# Nanobody substitutions against a bacterial SHSP domain-containing protein

The target, a bacterial SHSP domain-containing protein: MDDFDRRILEEFKELERQMGRMLRSSSLSRAIPMTSTSGWQPAVDVYETTEDIIVLMDTAGIEIKHLAITAENKRITVEGRRNLPKRGNVCCIHQLEIEMGYFKRTISFPVSVKFSEPAFSCQNGILEIRLPKENKSCSVP

The starting nanobody: QVQLQESGGGLVQPGGSLRLSCAASGTIISENTMGWYRQAPGKERELVASISPEGFLLYAESVEGRFTISRDNVKNTLYLQMNSLKPEDTAMYYCRDRNTDSWGQGTQVTVSS

Predicted complex (target, then binder):
């Protein structure tokens, strides 16, 4: 087995780990892209100000009615689904890069937040979640 | 003058369900961030669920998957569907209009075996 074949096998093993639990129609011999895990992961930035934690998430193409946010003192979980426009009668596919379907993303903070006063806005497909901090100081001096 | 009136509380066994309602007057709930809060004896009042004008939903992790916030804009009424109730959910439940900082008087939910 040459180095190219060895690298291909390792990349498949790593892909299966990244995609979560194994799907159960056939073991490791399957070319199954999906697992039993949380789906794709929207891109997220997290900022800290003196007053707030600010979470920005790329939610382009996600309908607000499909978003659910679960919060506690040091983390939030954002859950939803991205459904892209119908494409008509497709005969072949030349490129697929846009992730869609169910997602669930948990974001943790180094500081506690007061999630009783959250602020939400969505502008140009970017979701902003603003959470007041319990202690109004920055983590860095 | 804003008035919020909660109803639907009561005594229920663990695993049971209740639906809370909050009838609003003097405000249009579809234009405001509305929320359900609860306060157990000896504890601080905490957010349970909220809904923004745009329809963003937020839940406390302790109720995730069990509670559902919703609203009826025609009836100007906020709802909290509570399923799989636990003794830890025992509290006074309050409706709040966050934009006007208005609170209802609360409705008691008691979950006991």
């Amino acid at each position: 087995m040459d180095d190219f074949d060895r690298r291909i096998l390792e990349e498949f093993k790593e892909l299966e780990r990244q995609m979560g639990r194994m799907l159960r129609s056939s073991s490791l011999s399957r070319a199954i892209p999906m697992t039993s895990t949380s789906g794709w992961q929207p891109a997220v930035d997290v900022y800290e100000t003196t007053e707030d934690i600010i979470v920005l998430m790329d939610t382009a193409g996600i309908e607000i009615k499909h978003l659910a946010i679960t919060a506690e003192n040091k983390r939030i979980t954002v859950e939803g689904r991205r459904n892209l426009p119908k494409r008509g009668n497709v005969c072949c596919i030349h490129q697929l890069e846009i992730e869609m379907g169910y997602f669930k993303r948990t974001i943790s903070f180094p500081v506690s937040v007061k999630f009783s006063e959250p602020a939400f806005s969505c502008q140009n497909g970017i979701l902003e979640i603003r959470l007041p901090k319990e202690n109004k100081s920055c983590s860095v001096p | 003058q804003v008035q919020l009136q909660e109803s639907g509380g009561g005594l229920v066994q663990p695993g049971g369900s209740l639906r809370l309602s909050c009838a609003a007057s003097g405000t249009i709930i579809s234009e405001n961030t509305m929320g359900w809060y609860r306060q157990a004896p000896g504890k601080e009042r905490e957010l349970v669920a909220s809904i923004s004008p745009e329809g963003f939903l937020l839940y406390a992790e302790s109720v995730e998957g069990r509670f559902t916030i919703s609203r009826d804009n025609v009836k100007n009424t906020l709802y909290l569907q509570m399923n799989s109730l636990k003794p830890e959910d025992t509290a006074m439940y309050y409706c709040r209009d966050r934009n006007t900082d208005s609170w209802g008087q609360g409705t008691q939910v008691t979950v006991s075996s």

The binder's CDR2 pairs backbone to backbone with the target strand carrying Ile69 and Ala71, and covers a hydrophobic patch that includes Ile64, Leu67, Phe120 and Leu127. Its framework and CDR3 reach the target loop from Phe115 to Pro118.

All structures and binding effects here are model predictions, not experimental findings. Each step is compared with the template, the best design so far. Numbering is sequential along each chain and follows no antibody scheme.

## 1. What does p.Ser50Ala do in CDR2?

The prediction is about level, and the template stays. Serine only grazes target Phe120 and alanine makes no lasting contact, so the hydroxyl seems dispensable.

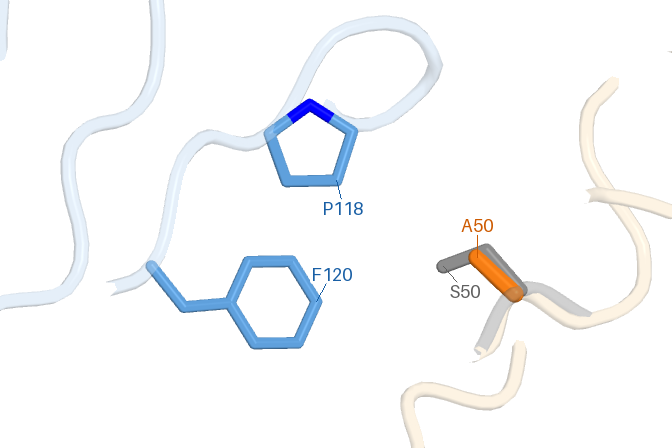
p.Ser50Ala near target Pro118 and Phe120, with the old side chain gray, the new one orange and target residues blue. The close-ups each come from a single predicted structure, whose polar contacts are dashed; the discussion ignores those that don't recur across predictions.

## 2. What does p.Thr33Phe do in CDR1?

It outperforms the template in silico and replaces it. Threonine has no steady contact, whereas phenylalanine rests against target Pro118 and Phe120. Both are good partners for an aromatic ring, which may contribute to the gain.

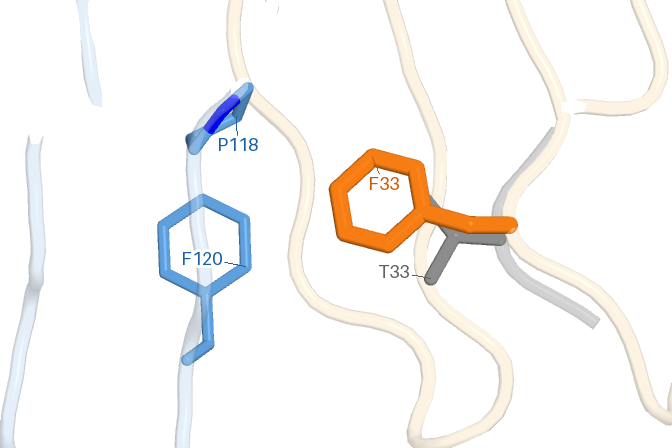
p.Thr33Phe with target Pro118 and Phe120.

## 3. How does p.Arg98Gln fare in CDR3?

It comes out behind in the prediction and is dropped. Glutamine keeps the hydrogen bond to the backbone of target Pro118 but loses arginine's packing and salt bridge with Glu117. That loss may matter, though contacts also shift elsewhere, with binder Phe33 leaving Pro118.

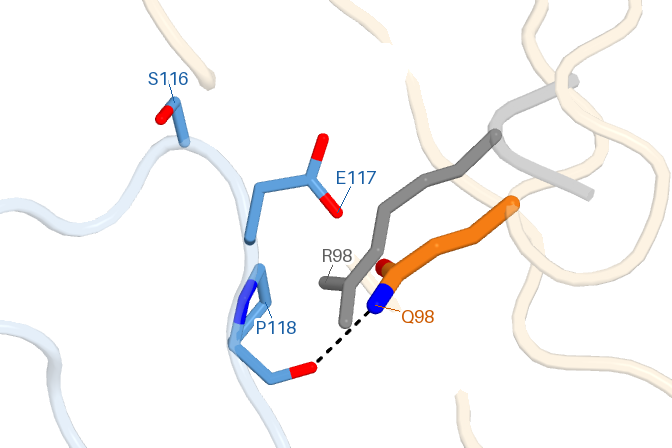
p.Arg98Gln with target Ser116, Glu117 and Pro118.

## 4. What follows from p.Phe56Trp in CDR2?

The variant underperforms badly in silico and is set aside. Phenylalanine nestles among target Ile64, Phe120 and Leu127, but tryptophan yields no reliable binding arrangement. Its double ring may be too bulky.

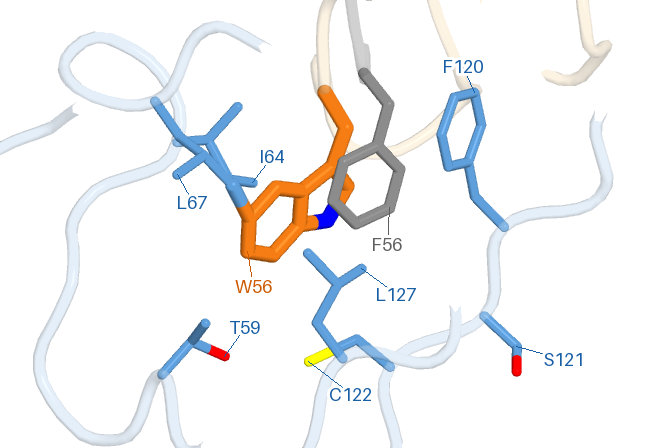
p.Phe56Trp with target residues including Ile64, Leu67, Phe120 and Leu127.

## 5. How does p.Gly55Leu affect CDR2?

It falls far behind in the prediction, so glycine stays. Glycine just brushes target Ile64, and with leucine the binder cannot be placed confidently. The loop may need a backbone shape that glycine adopts easily.

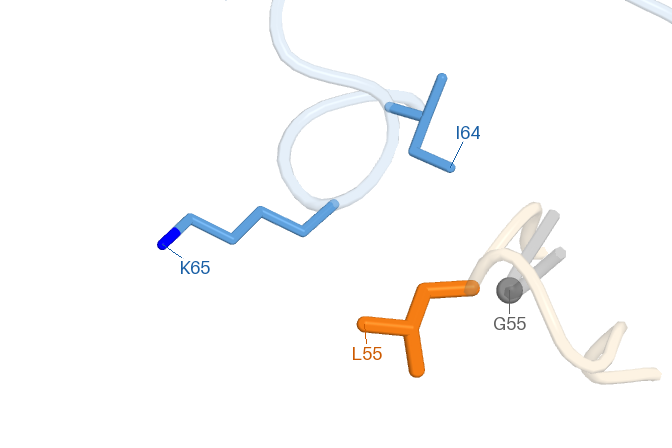
p.Gly55Leu with target Ile64 and Lys65.

## 6. How does p.Phe33His fare in CDR1?

The two designs are roughly even in silico, and Phe33 remains. Histidine gives up the packing against target Pro118 and Phe120, and binder Arg98 loses its salt bridge to target Glu117. These losses leave the tie unexplained and suggest that packing alone does not account for step 2.

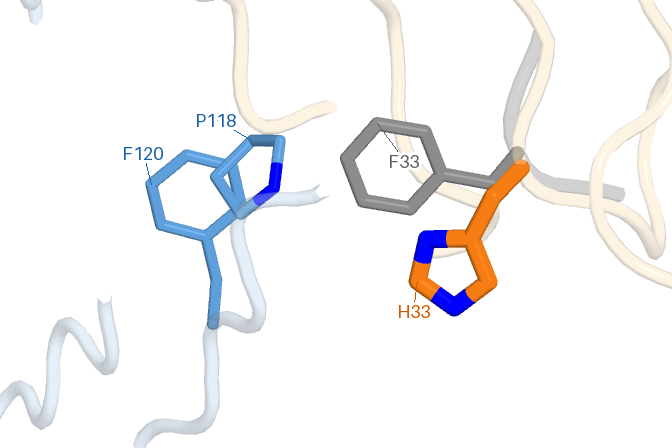
p.Phe33His with target Pro118 and Phe120.

## 7. What does p.Leu57Arg do in CDR2?

This substitution comes out ahead in the prediction and enters the template. Arginine preserves leucine's backbone pairing with target Ile69 and adds hydrogen bonds to the backbone of Lys65 and Leu67. Its long side chain is well suited to donating such bonds.

Binder Ser52 also settles against target Phe120. These gains apparently outweigh the loss of binder Tyr37's hydrogen bond to target Ser116, and of the salt bridges from Arg96 and Arg98 to target Glu117.

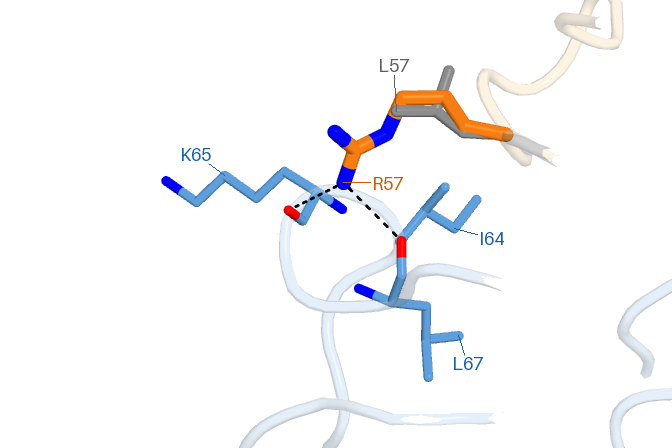
p.Leu57Arg with target Ile64, Lys65 and Leu67.

## 8. What follows from p.Leu58Met in CDR2?

It underperforms in silico, so leucine is kept. Both side chains touch target Ile69, Ala71, Pro118 and Phe120, and methionine also reaches Phe115. The wider reach does not explain the decline; perhaps branched, less flexible leucine fits better.

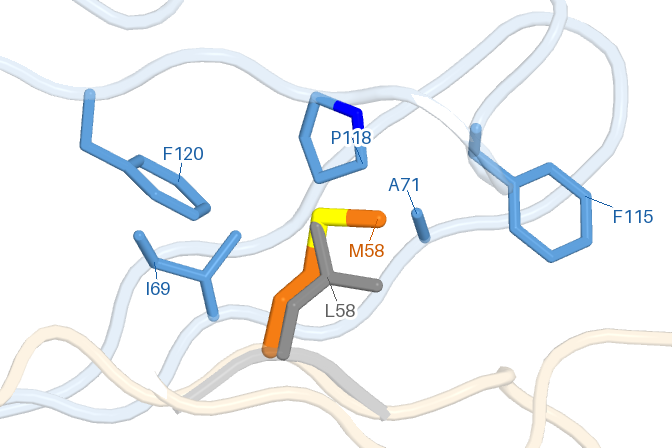
p.Leu58Met with target Ile69, Ala71, Phe115, Pro118 and Phe120.

## 9. How does p.Ser52Ala affect CDR2?

The prediction puts it far behind the template, which stands. Serine lies against target Phe120, while alanine gives no dependable model of the complex. The hydroxyl might help shape the loop, though the target contacts cannot show this.

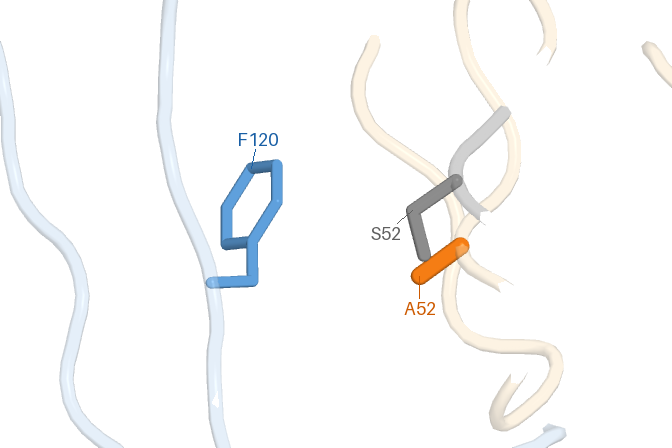
p.Ser52Ala with target Phe120.

## 10. How does p.Glu54Arg fare in CDR2?

It underperforms by a wide margin in silico and is discarded. Glutamate only skims target Ile64 and Phe120, yet reversing its charge leaves the binder's placement uncertain. Such light contacts do not explain the drop.

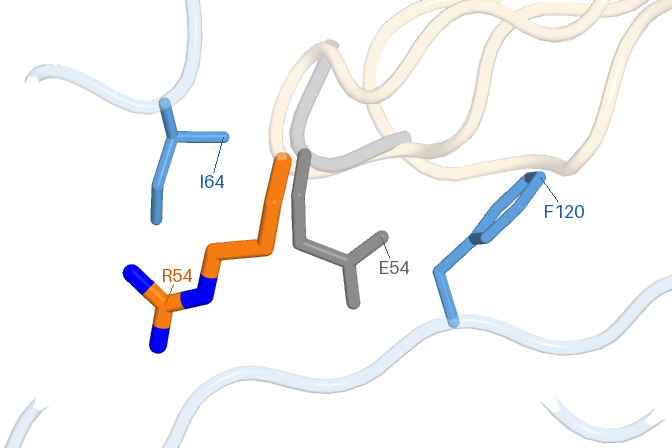
p.Glu54Arg with target Ile64 and Phe120.

## 11. What does p.Phe56Tyr do in CDR2?

Tyrosine comes out ahead in the prediction and is carried forward. It retains phenylalanine's contacts with target Ile64, Phe120 and Leu127 and also meets Leu67. No hydrogen bond to the target appears, so the gain may reflect a snugger fit without tryptophan's width.

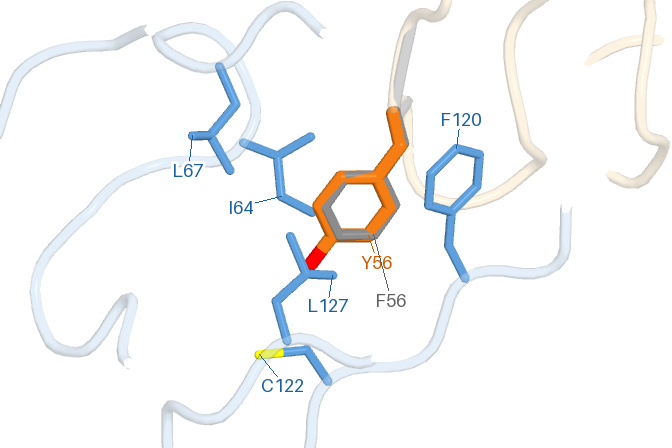
p.Phe56Tyr with target Ile64, Leu67, Phe120, Cys122 and Leu127.

## 12. What follows from p.Tyr59His in CDR2?

Little changes in silico, and the template keeps tyrosine. Either residue pairs with target Ile69 and Ala71 through backbone hydrogen bonds, which probably makes the choice of ring unimportant.

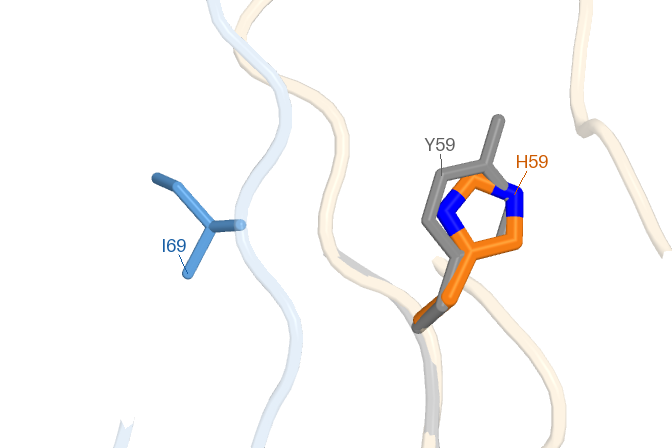
p.Tyr59His with target Ile69.

## 13. How does p.Tyr56Arg affect CDR2?

It lands far behind in the prediction and is not adopted. Tyrosine's packing against target Ile64, Leu67, Phe120 and Leu127 gives way to an uncertain complex. Placing a charge among these nonpolar side chains is probably costly.

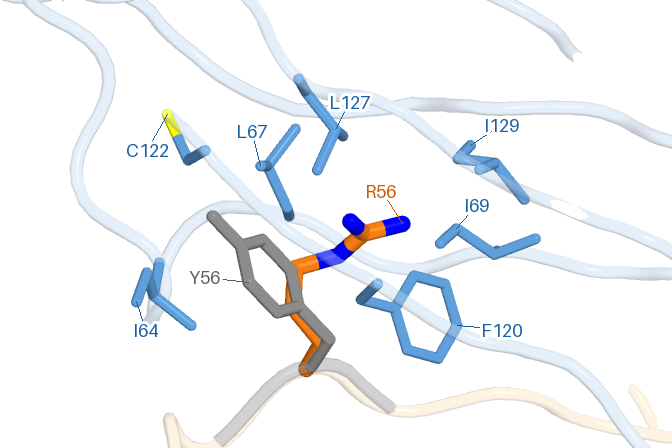
p.Tyr56Arg, laid onto the earlier design's pose, with target residues including Ile64, Leu67, Phe120 and Leu127.

## 14. What does p.Glu54His do in CDR2?

This variant heavily underperforms in silico, so glutamate stays. Histidine still brushes target Ile64 but loses the faint contact with Phe120, a difference that seems too small to explain the result.

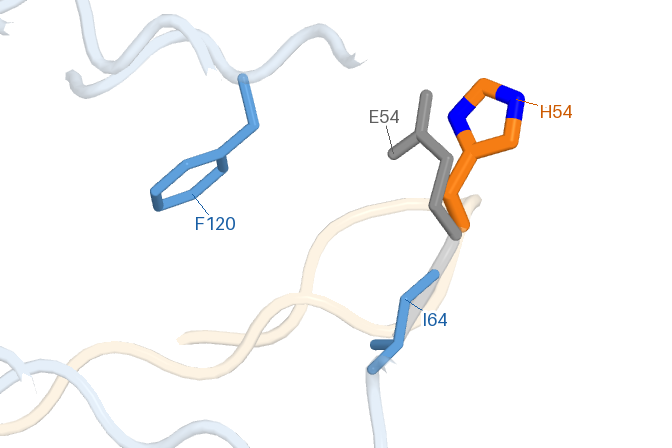
p.Glu54His with target Ile64 and Phe120.

## 15. How does p.Glu54Ile fare in CDR2?

It comes out far behind in the prediction, leaving the template unchanged. Although glutamate's target neighbours Ile64 and Phe120 are hydrophobic, isoleucine produces no trustworthy placement. With arginine and histidine also faring poorly, the negative charge or an effect on loop shape may be what matters.

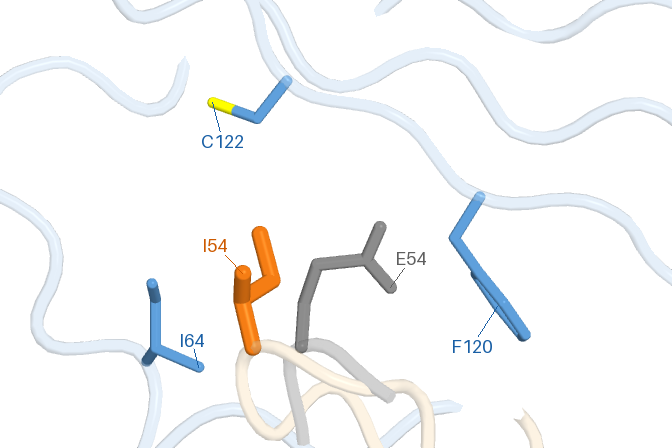
p.Glu54Ile with target Ile64, Phe120 and Cys122.

## The resulting design

The best design overall combines p.Thr33Phe, p.Phe56Tyr and p.Leu57Arg. It far outperforms the starting nanobody in silico, and its interface is predicted with confidence.

Its sequence: QVQLQESGGGLVQPGGSLRLSCAASGTIISENFMGWYRQAPGKERELVASISPEGYRLYAESVEGRFTISRDNVKNTLYLQMNSLKPEDTAMYYCRDRNTDSWGQGTQVTVSS

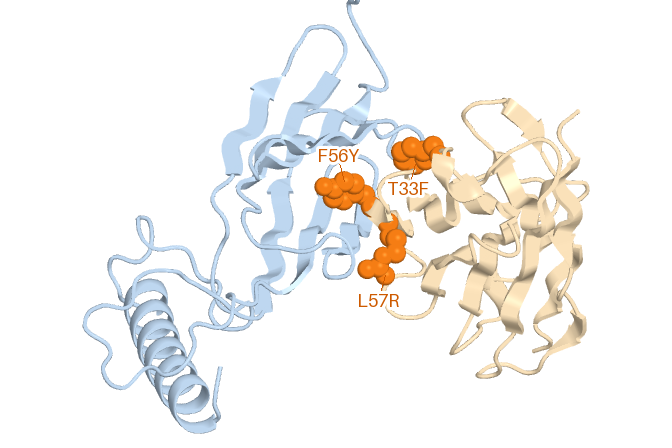
The final complex, with the target pale blue, the binder pale orange and the side chains that differ from the start as orange spheres.

## What this target wants from a binder

The predictions favor an interface built around CDR2. Binder position 56 does best with a single aromatic ring, preferably tyrosine, against target Ile64, Leu67, Phe120 and Leu127. Position 57 favors arginine, which hydrogen-bonds to the target backbone, and position 58 favors leucine over methionine on the neighbouring nonpolar surface. Position 59 contributes backbone pairing and accepts tyrosine or histidine.

Outside CDR2, the models prefer phenylalanine at binder position 33, with histidine about equal, and arginine at 98 beside target Glu117 and Pro118. In the untested framework, Leu47 and Ala60 cover target Phe115, while Glu61 and Glu64 form salt bridges with target Arg75 and Lys104, respectively.

The predictions argue against tryptophan or arginine at binder position 56 and glutamine at 98. They also favor keeping binder Ser52, Glu54 and Gly55: despite their modest target contacts, every substitution tried there falls far behind.